An arginine rising from a β-strand marks this site on a NIPSNAP family protein from Alphaproteobacteria, where an exposed sheet edge runs beside a helical surface. The design under review was a 93-residue minibinder. All structures and effects described here came from computer prediction, and none was confirmed by experiment.

Target sequence: MLIDHRTYTVKPGTMQAHLDIYEQYGLATQTKHLGQPLAYMFTESGEMNTIVHIWVYENAADREKRRAAMQADPDWHVYLKKNREAGYLVSQVTKLMTPAKFAKMSR

Starting binder: SLKDLEVRIKNEGKTEEELYEQLINMAKEAKEKVKEAKELKRAFRFIADDAVNFIDAEDPAIVNFYKALDKAKTLEDVIKALDDLEKAVKARQ

A model of the two together, with the target as the first chain:
């Protein structure tokens, strides 16, 4: 099992606008290819303007296959263009992780 | 291994050229750590997939990079794909 842990930051005051673009243009296509995210959340307190979203794969090959299909989908390119034109996303950190043996996780 | 790699991109106050520099620098770090063609190709895809959230995914420079990775069979092929991306980006300067 491979965990894709993603941390995004957005410009102050743009969180809802960013999430609306993702919901409208990206969510259906991403979930079609990757399945449901394990979590998709944004800060209530602490490091403000931050999104954490987490995706689960069987292994690195599964992640490669599913993401290649998503990146080839024209609907995903529509989202990428909308997201880039909006310009709310100011940073991204991605970490690939292994669940601890005692942690139950599923796609 | 991909798990030894972190992708970190900062867009605030950056030009598209500077974003390509971040991509290329992360790919060069992966090249120092990964010595198998299959794993290095995966590392480069991992980095590029995140970079296209910030750069134009239809830019010929990145499109050609992805095509070269798809065709790459040897470690030399994968390294050449990175070298060609860097040359294409520098030619715009």
């Amino acid at each position: 099992m491979l965990i894709d842990h993603r941390t995004y930051t957005v410009k102050p005051g743009t969180m809802q606008a960013h999430l609306d673009i993702y919901e409208q243009y990206g969510l259906a296509t991403q979930t079609k290819h990757l399945g449901q995210p394990l979590a998709y959340m944004f800060t209530e307190s602490g490091e403000m303007n931050t999104i954490v979203h987490i995706w689960v794969y069987e292994n690195a090959a599964d992640r490669e296959k599913r993401r290649a299909a998503m990146q080839a989908d024209p609907d995903w390119h529509v989202y990428l263009k909308k997201n880039r034109e909006a310009g709310y996303l100011v940073s991204q950190v991605t970490k690939l992780m292994t669940p601890a043996k005692f942690a139950k996780m599923s796609r | 291994s991909l798990k030894d790699l972190e992708v970190r991109i900062k867009n605030e106050g950056k030009t598209e050229e500077e974003l390509y520099e971040q991509l290329i620098n992360m790919a060069k770090e992966a090249k120092e750590k990964v010595k198998e063609a299959k794993e290095l190709k995966r590392a480069f895809r991992f980095i590029a997939d995140d970079a296209v959230n910030f750069i134009d995914a239809e830019d010929p420079a990145i499109v050609n990079f992805y095509k070269a990775l798809d065709k790459a069979k040897t470690l030399e092929d994968v390294i050449k794909a990175l070298d060609d991306l860097e040359k294409a980006v520098k030619a715009r300067q």

The binder's first strand paired with the target's edge strand, through backbone hydrogen bonds from Val7, Ile9 and Asn11 to target Thr94, Gln92 and Val90. Its second helix lay alongside, facing target Arg6 and the neighbouring helices. Each variant was built on the incumbent, the best design up to that point, and compared with it.

The first variant had glycine in place of Asp50, a second-helix residue that formed a salt bridge with target Arg6 and hydrogen-bonded to Gln92 and Thr94. The modelled interface deteriorated. Gly50 only grazed target Gln92, and although binder Phe54 picked up target Val90, that apparently could not make up for the lost polar network.

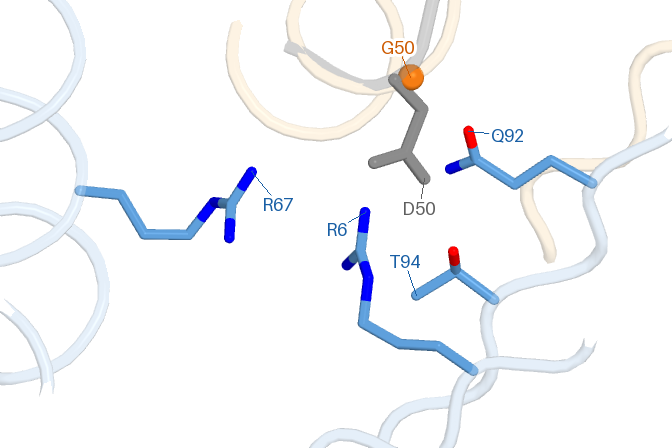
Glycine in place of binder Asp50 near target Arg6, Arg67, Gln92 and Thr94, with the old side chain gray, the new residue orange and the target blue. The close-ups each come from a single predicted structure, whose polar contacts are dashed; the text follows the consensus of the predictions, so the two can differ.

Three swaps came together next: isoleucine in place of Leu2, tyrosine in place of Arg42 and histidine in place of Asp50. Leu2 had rested on target Leu96, Arg42 had paired with target Glu64, and Asp50 with target Arg6. The modelled interaction got much weaker. Ile2 and Tyr42 still packed, and His50 still bonded to target Thr94, but both salt bridges vanished. A new one from binder Arg45 to Glu64 did not rescue the variant, and no single swap could be blamed.

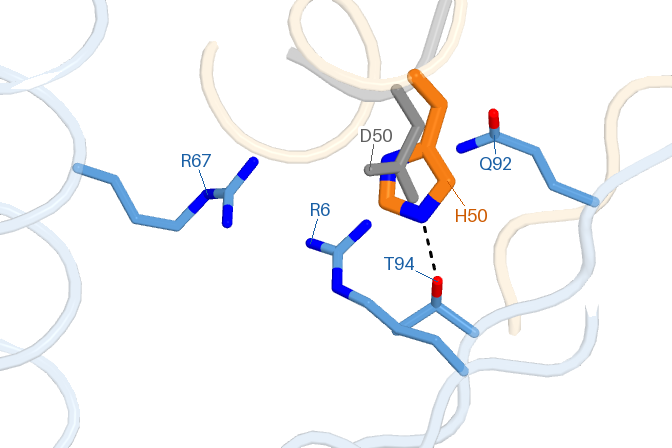
Histidine in place of binder Asp50, with target Arg6, Arg67, Gln92 and Thr94.

Another variant combined glutamate in place of Leu2, asparagine in place of Asp50 and tryptophan in place of Glu58, a loop residue that brushed target His77. The first two positions had contacted target Leu96 and Arg6, respectively. The predicted effect was strongly negative. The binder could not be placed reliably, so losing the charge at position 50 remained only one possible cause.

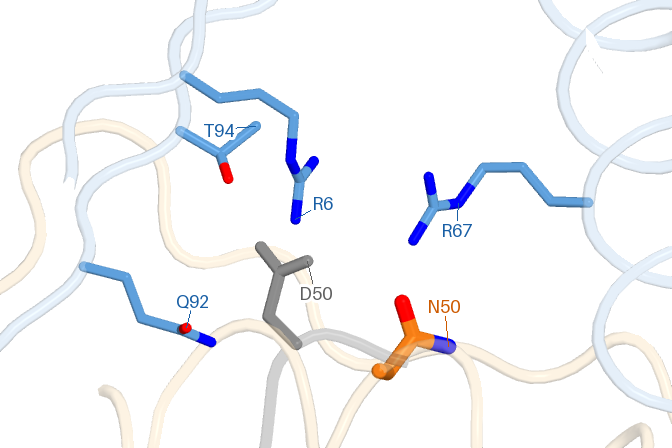
Asparagine in place of binder Asp50, with target Arg6, Arg67, Gln92 and Thr94.

On the binder's strand, lysine went in place of Arg8, which lay against target Val93. The modelled interface was essentially unchanged, and the starting design stayed. Lys8 made the same contact, probably because both residues offer a long aliphatic stem.

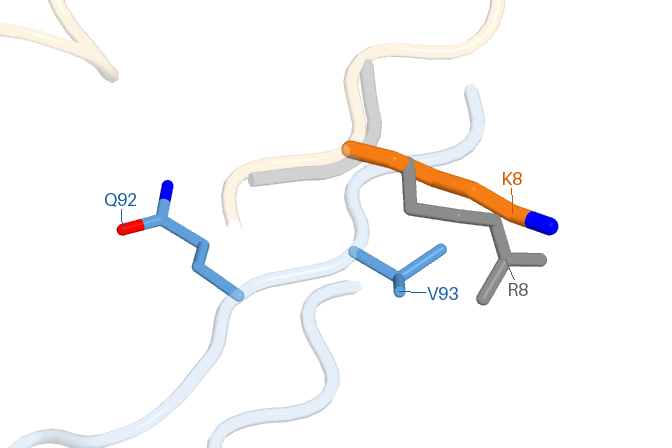
Lysine in place of binder Arg8, beside target Gln92 and Val93.

Tyrosine in place of Asn53 altered a second-helix residue that hydrogen-bonded to target Gln92 and, through backbone, to Asn83. The predicted effect was neutral. The ring bonded to target Tyr8 and packed against Trp76, Leu80, Leu89 and Gln92, but gave up the Gln92 hydrogen bond. The broader contact brought no net benefit, and the swap was not kept.

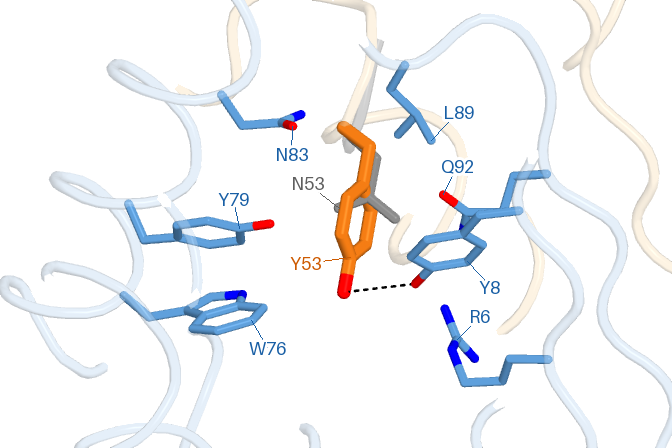
Tyrosine in place of binder Asn53, among target Tyr8, Trp76, Asn83, Leu89 and Gln92.

Further back along that helix, glutamate was tried in place of Phe46, whose ring sat against target Arg63, Thr94 and Leu96. This swap was expected to reduce affinity. Glu46 formed a salt bridge with Arg63 but left Thr94 and Leu96, suggesting that covering this patch mattered more than matching the nearby charge.

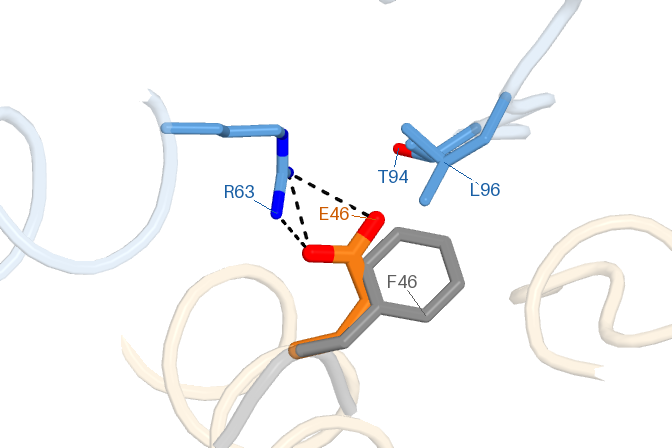
Glutamate in place of binder Phe46, with target Arg63, Thr94 and Leu96.

Asparagine in place of Lys10 changed a strand residue that only skimmed target Val90 and Ser91. The modelled interface improved, and this variant became the incumbent. Asn10 was just as loosely engaged, so the contacts did not explain the gain.

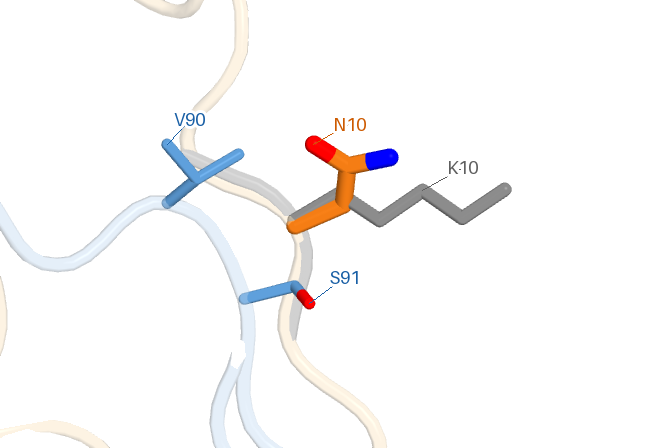
Asparagine in place of binder Lys10, near target Val90 and Ser91.

Lysine in place of Arg8, the residue lying on target Val93, was then tried alongside Asn10. The modelled interaction held steady. Lysine again preserved the packing, and the incumbent retained its arginine.

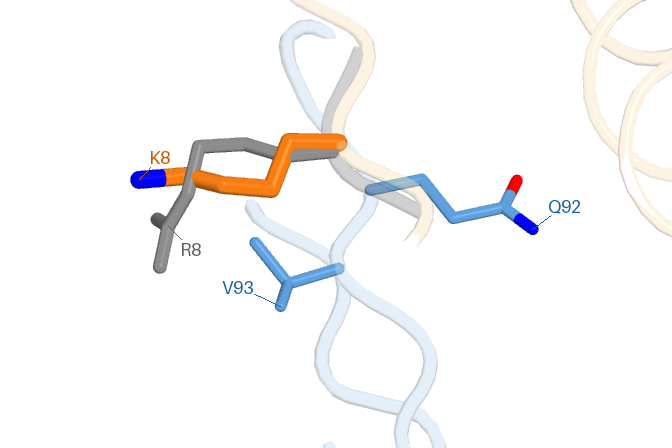
Lysine in place of binder Arg8, with target Gln92 and Val93.

The next variant had serine in place of Glu6, glutamate in place of Asp49 and histidine in place of Asp56. The original acids had formed salt bridges with target Lys95, Arg67 and Arg84, respectively. The modelled interface deteriorated sharply. Glu49 kept its bridge, but Ser6 hardly reached the target, His56 traded its bridge for a hydrogen bond, and binder Asn53 lost its bond to target Asn83. Poorer charge pairing may have contributed, even though binder Asp50 now also reached Arg67; the swaps were not tested separately.

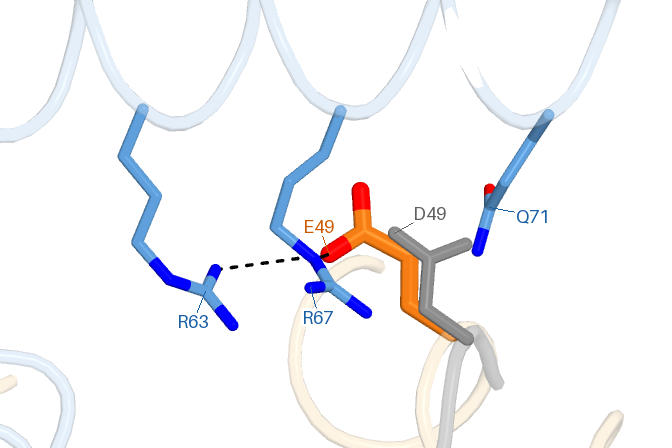
Glutamate in place of binder Asp49, with target Arg63, Arg67 and Gln71.

Alanine in place of Glu58 shortened the loop residue at the fringe of target His77. The predicted effect was negligible, and the swap was dropped. Ala58 had no persistent target contact, implying that the glutamate's glancing touch had contributed little.

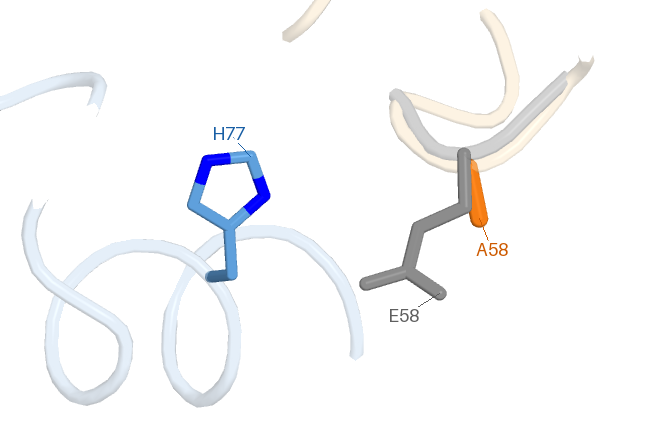
Alanine in place of binder Glu58, near target His77.

Proline in place of Lys3, glutamine in place of Glu6 and tyrosine in place of Asp50 were introduced together. Lys3 had grazed target Leu96 and Thr98, while the acids had paired with target Lys95 and Arg6. The combination was expected to reduce affinity severely. No dependable binding arrangement emerged. Lost charges, a bulky ring at position 50 or a constrained backbone could each have played a part.

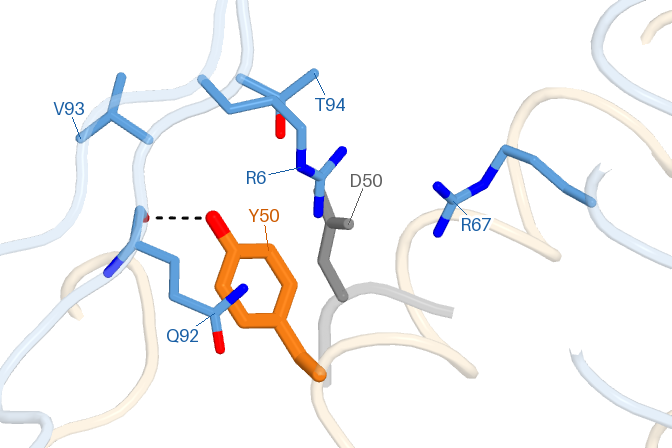
Tyrosine in place of binder Asp50, with target Arg6, Arg67, Gln92, Val93 and Thr94.

Isoleucine in place of Asp50 was then tested alone, at the position linking target Arg6, Gln92 and Thr94. The modelled interaction became far weaker, and the binder's placement was uncertain. Isoleucine offers neither a charge nor side-chain hydrogen bonds, and it probably crowded polar groups that glycine had merely left unpartnered.

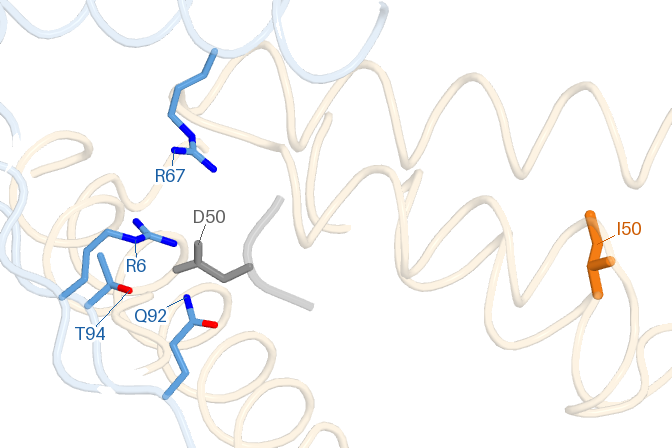
Isoleucine in place of binder Asp50, overlaid on the earlier design's pose with target Arg6, Arg67, Gln92 and Thr94.

Tryptophan in place of Phe46 enlarged the ring facing target Arg63, Thr94 and Leu96. The swap was expected to enhance affinity, and it joined Asn10 in the incumbent. Trp46 kept those contacts, extended to target Lys95 and hydrogen-bonded to Thr94. The indole's wider face and NH donor probably suited this partly polar patch, enough to outweigh binder Glu6 losing its contacts with target Val93 and Lys95.

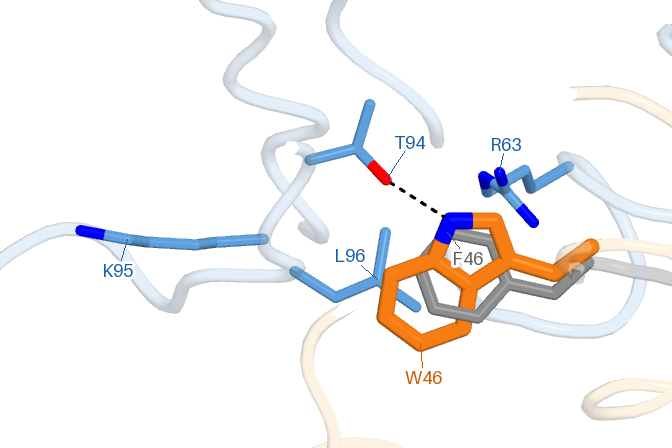
Tryptophan in place of binder Phe46, against target Arg63, Thr94, Lys95 and Leu96.

In the binder's first helix, alanine went in place of Glu32, which had no lasting contact with the target. The modelled interface stayed much as it was, and so did the incumbent. Ala32 likewise lay away from the site.

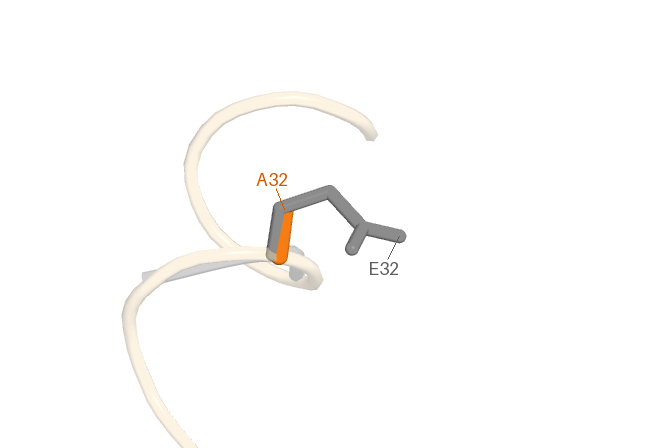
Alanine in place of binder Glu32, with no target residue near enough to draw.

Glutamate in place of Arg45 reversed a second-helix charge that lightly touched target Glu64 and Ala68. The predicted effect was about nil, so arginine remained. Glu45 packed against the like-charged Glu64, while binder Asp50 gained a backbone hydrogen bond to target Gln92. Solvent at this rim may have softened the repulsion.

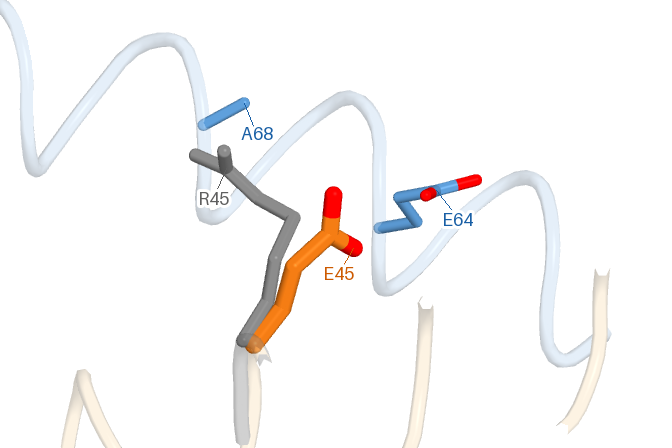
Glutamate in place of binder Arg45, beside target Glu64 and Ala68.

A further variant carried aspartate in place of Glu39, arginine in place of Lys41 and lysine in place of Asp70. Of the old residues only Lys41, in the second helix, approached the target, just brushing Glu64. The modelled interaction got stronger, and all three swaps entered the incumbent. Arg41 formed a salt bridge with Glu64 and binder Arg45 settled onto target Ala68, while Asp39 and Lys70 stayed clear. The new bridge was a plausible cause, though it was never isolated.

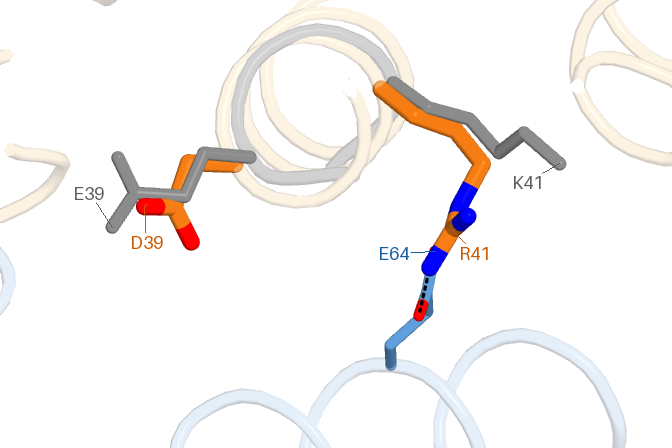
Arginine in place of binder Lys41 and aspartate in place of Glu39, with target Glu64.

Aspartate in place of Asn53 put a charge on the residue bonded to target Gln92 and Asn83. Predicted affinity hardly moved, and asparagine stayed. Asp53 kept the Gln92 hydrogen bond and packed there, while the Asn83 bond and binder Asp50's packing on Gln92 disappeared. The position appeared tolerant of quite different side chains.

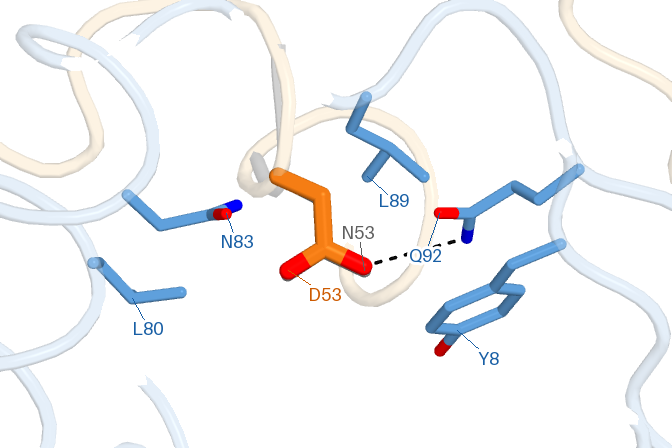
Aspartate in place of binder Asn53, among target Tyr8, Leu80, Asn83, Leu89 and Gln92.

Glutamine in place of Arg8, aspartate in place of Asn10 and lysine in place of Arg42 formed another set. Arg8 had packed on target Val93, Asn10 had skimmed Val90 and Ser91, and Arg42 had covered Ala60 and Ala61 while pairing with Glu64. The modelled interface deteriorated markedly. The strand contacts persisted, but Lys42 merely packed on Glu64, and binder Trp46 and Asn53 lost their hydrogen bonds to target Thr94 and Asn83. The helix may have shifted, although which swap was responsible remained unclear.

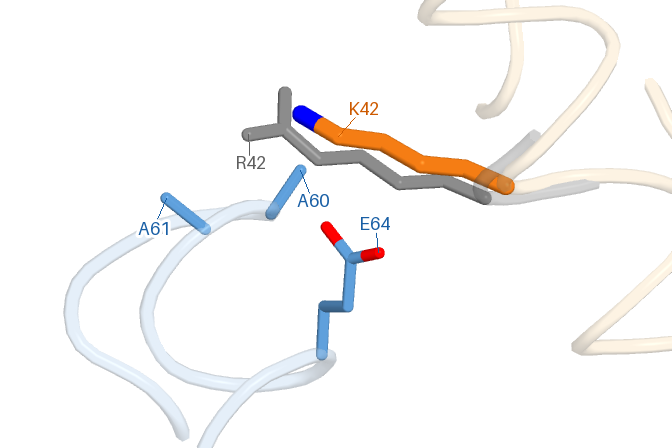
Lysine in place of binder Arg42, with target Ala60, Ala61 and Glu64.

Tyrosine in place of Arg42 was also tried by itself, replacing the residue that spanned target Ala60 and Ala61 and bridged to Glu64. The modelled interaction was neither stronger nor weaker, and the incumbent stood. Tyr42 covered the same residues without a salt bridge, suggesting that packing sufficed here, at least with binder Arg41 available to pair with Glu64.

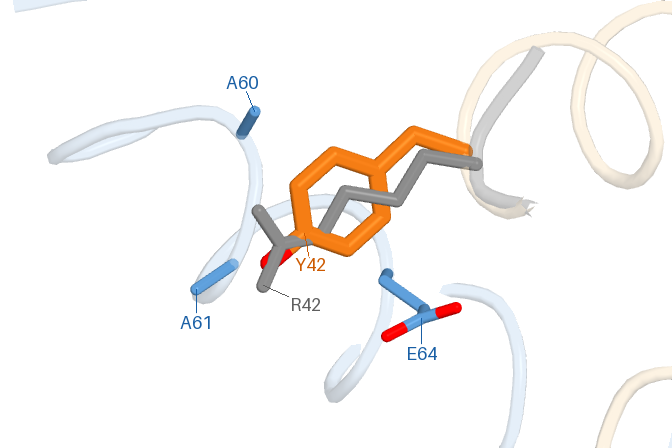
Tyrosine in place of binder Arg42, with target Ala60, Ala61 and Glu64.

The best design overall carried Asn10, Asp39, Arg41, Trp46 and Lys70. Its interface was predicted with confidence and was far better in the model than that of the starting design.

Final binder: SLKDLEVRINNEGKTEEELYEQLINMAKEAKEKVKEAKDLRRAFRWIADDAVNFIDAEDPAIVNFYKALKKAKTLEDVIKALDDLEKAVKARQ

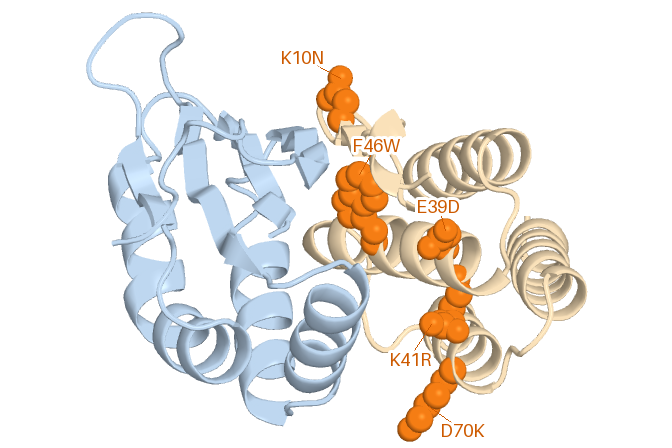
The final complex, with the target pale blue, the binder pale orange and side chains that differ from the start as orange spheres.

For this target, the predictions favored a strand paired with the edge at Val90, Gln92 and Thr94, backed by a helix with two key side chains. One was aspartate at binder position 50, facing target Arg6 and Thr94; every variant that replaced it fared worse. The other was a large aromatic at position 46 over target Arg63, Thr94 and Leu96, preferably tryptophan and not glutamate.

Around that core, the favored design set binder Phe54 against target Leu89 to Gln92, Asp49 and Asp56 opposite target Arg67 and Arg84, and Arg41 opposite target Glu64, though none of these was tested alone. Binder position 42 accepted arginine or tyrosine across target Ala60 and Ala61, and position 10 preferred asparagine to lysine for no evident reason. Positions 8, 32, 45, 53 and 58 tolerated the single swaps tried. Above all, the predictions argued against leaving target Arg6 without an acidic partner or trading the aromatic packing at position 46 for a salt bridge.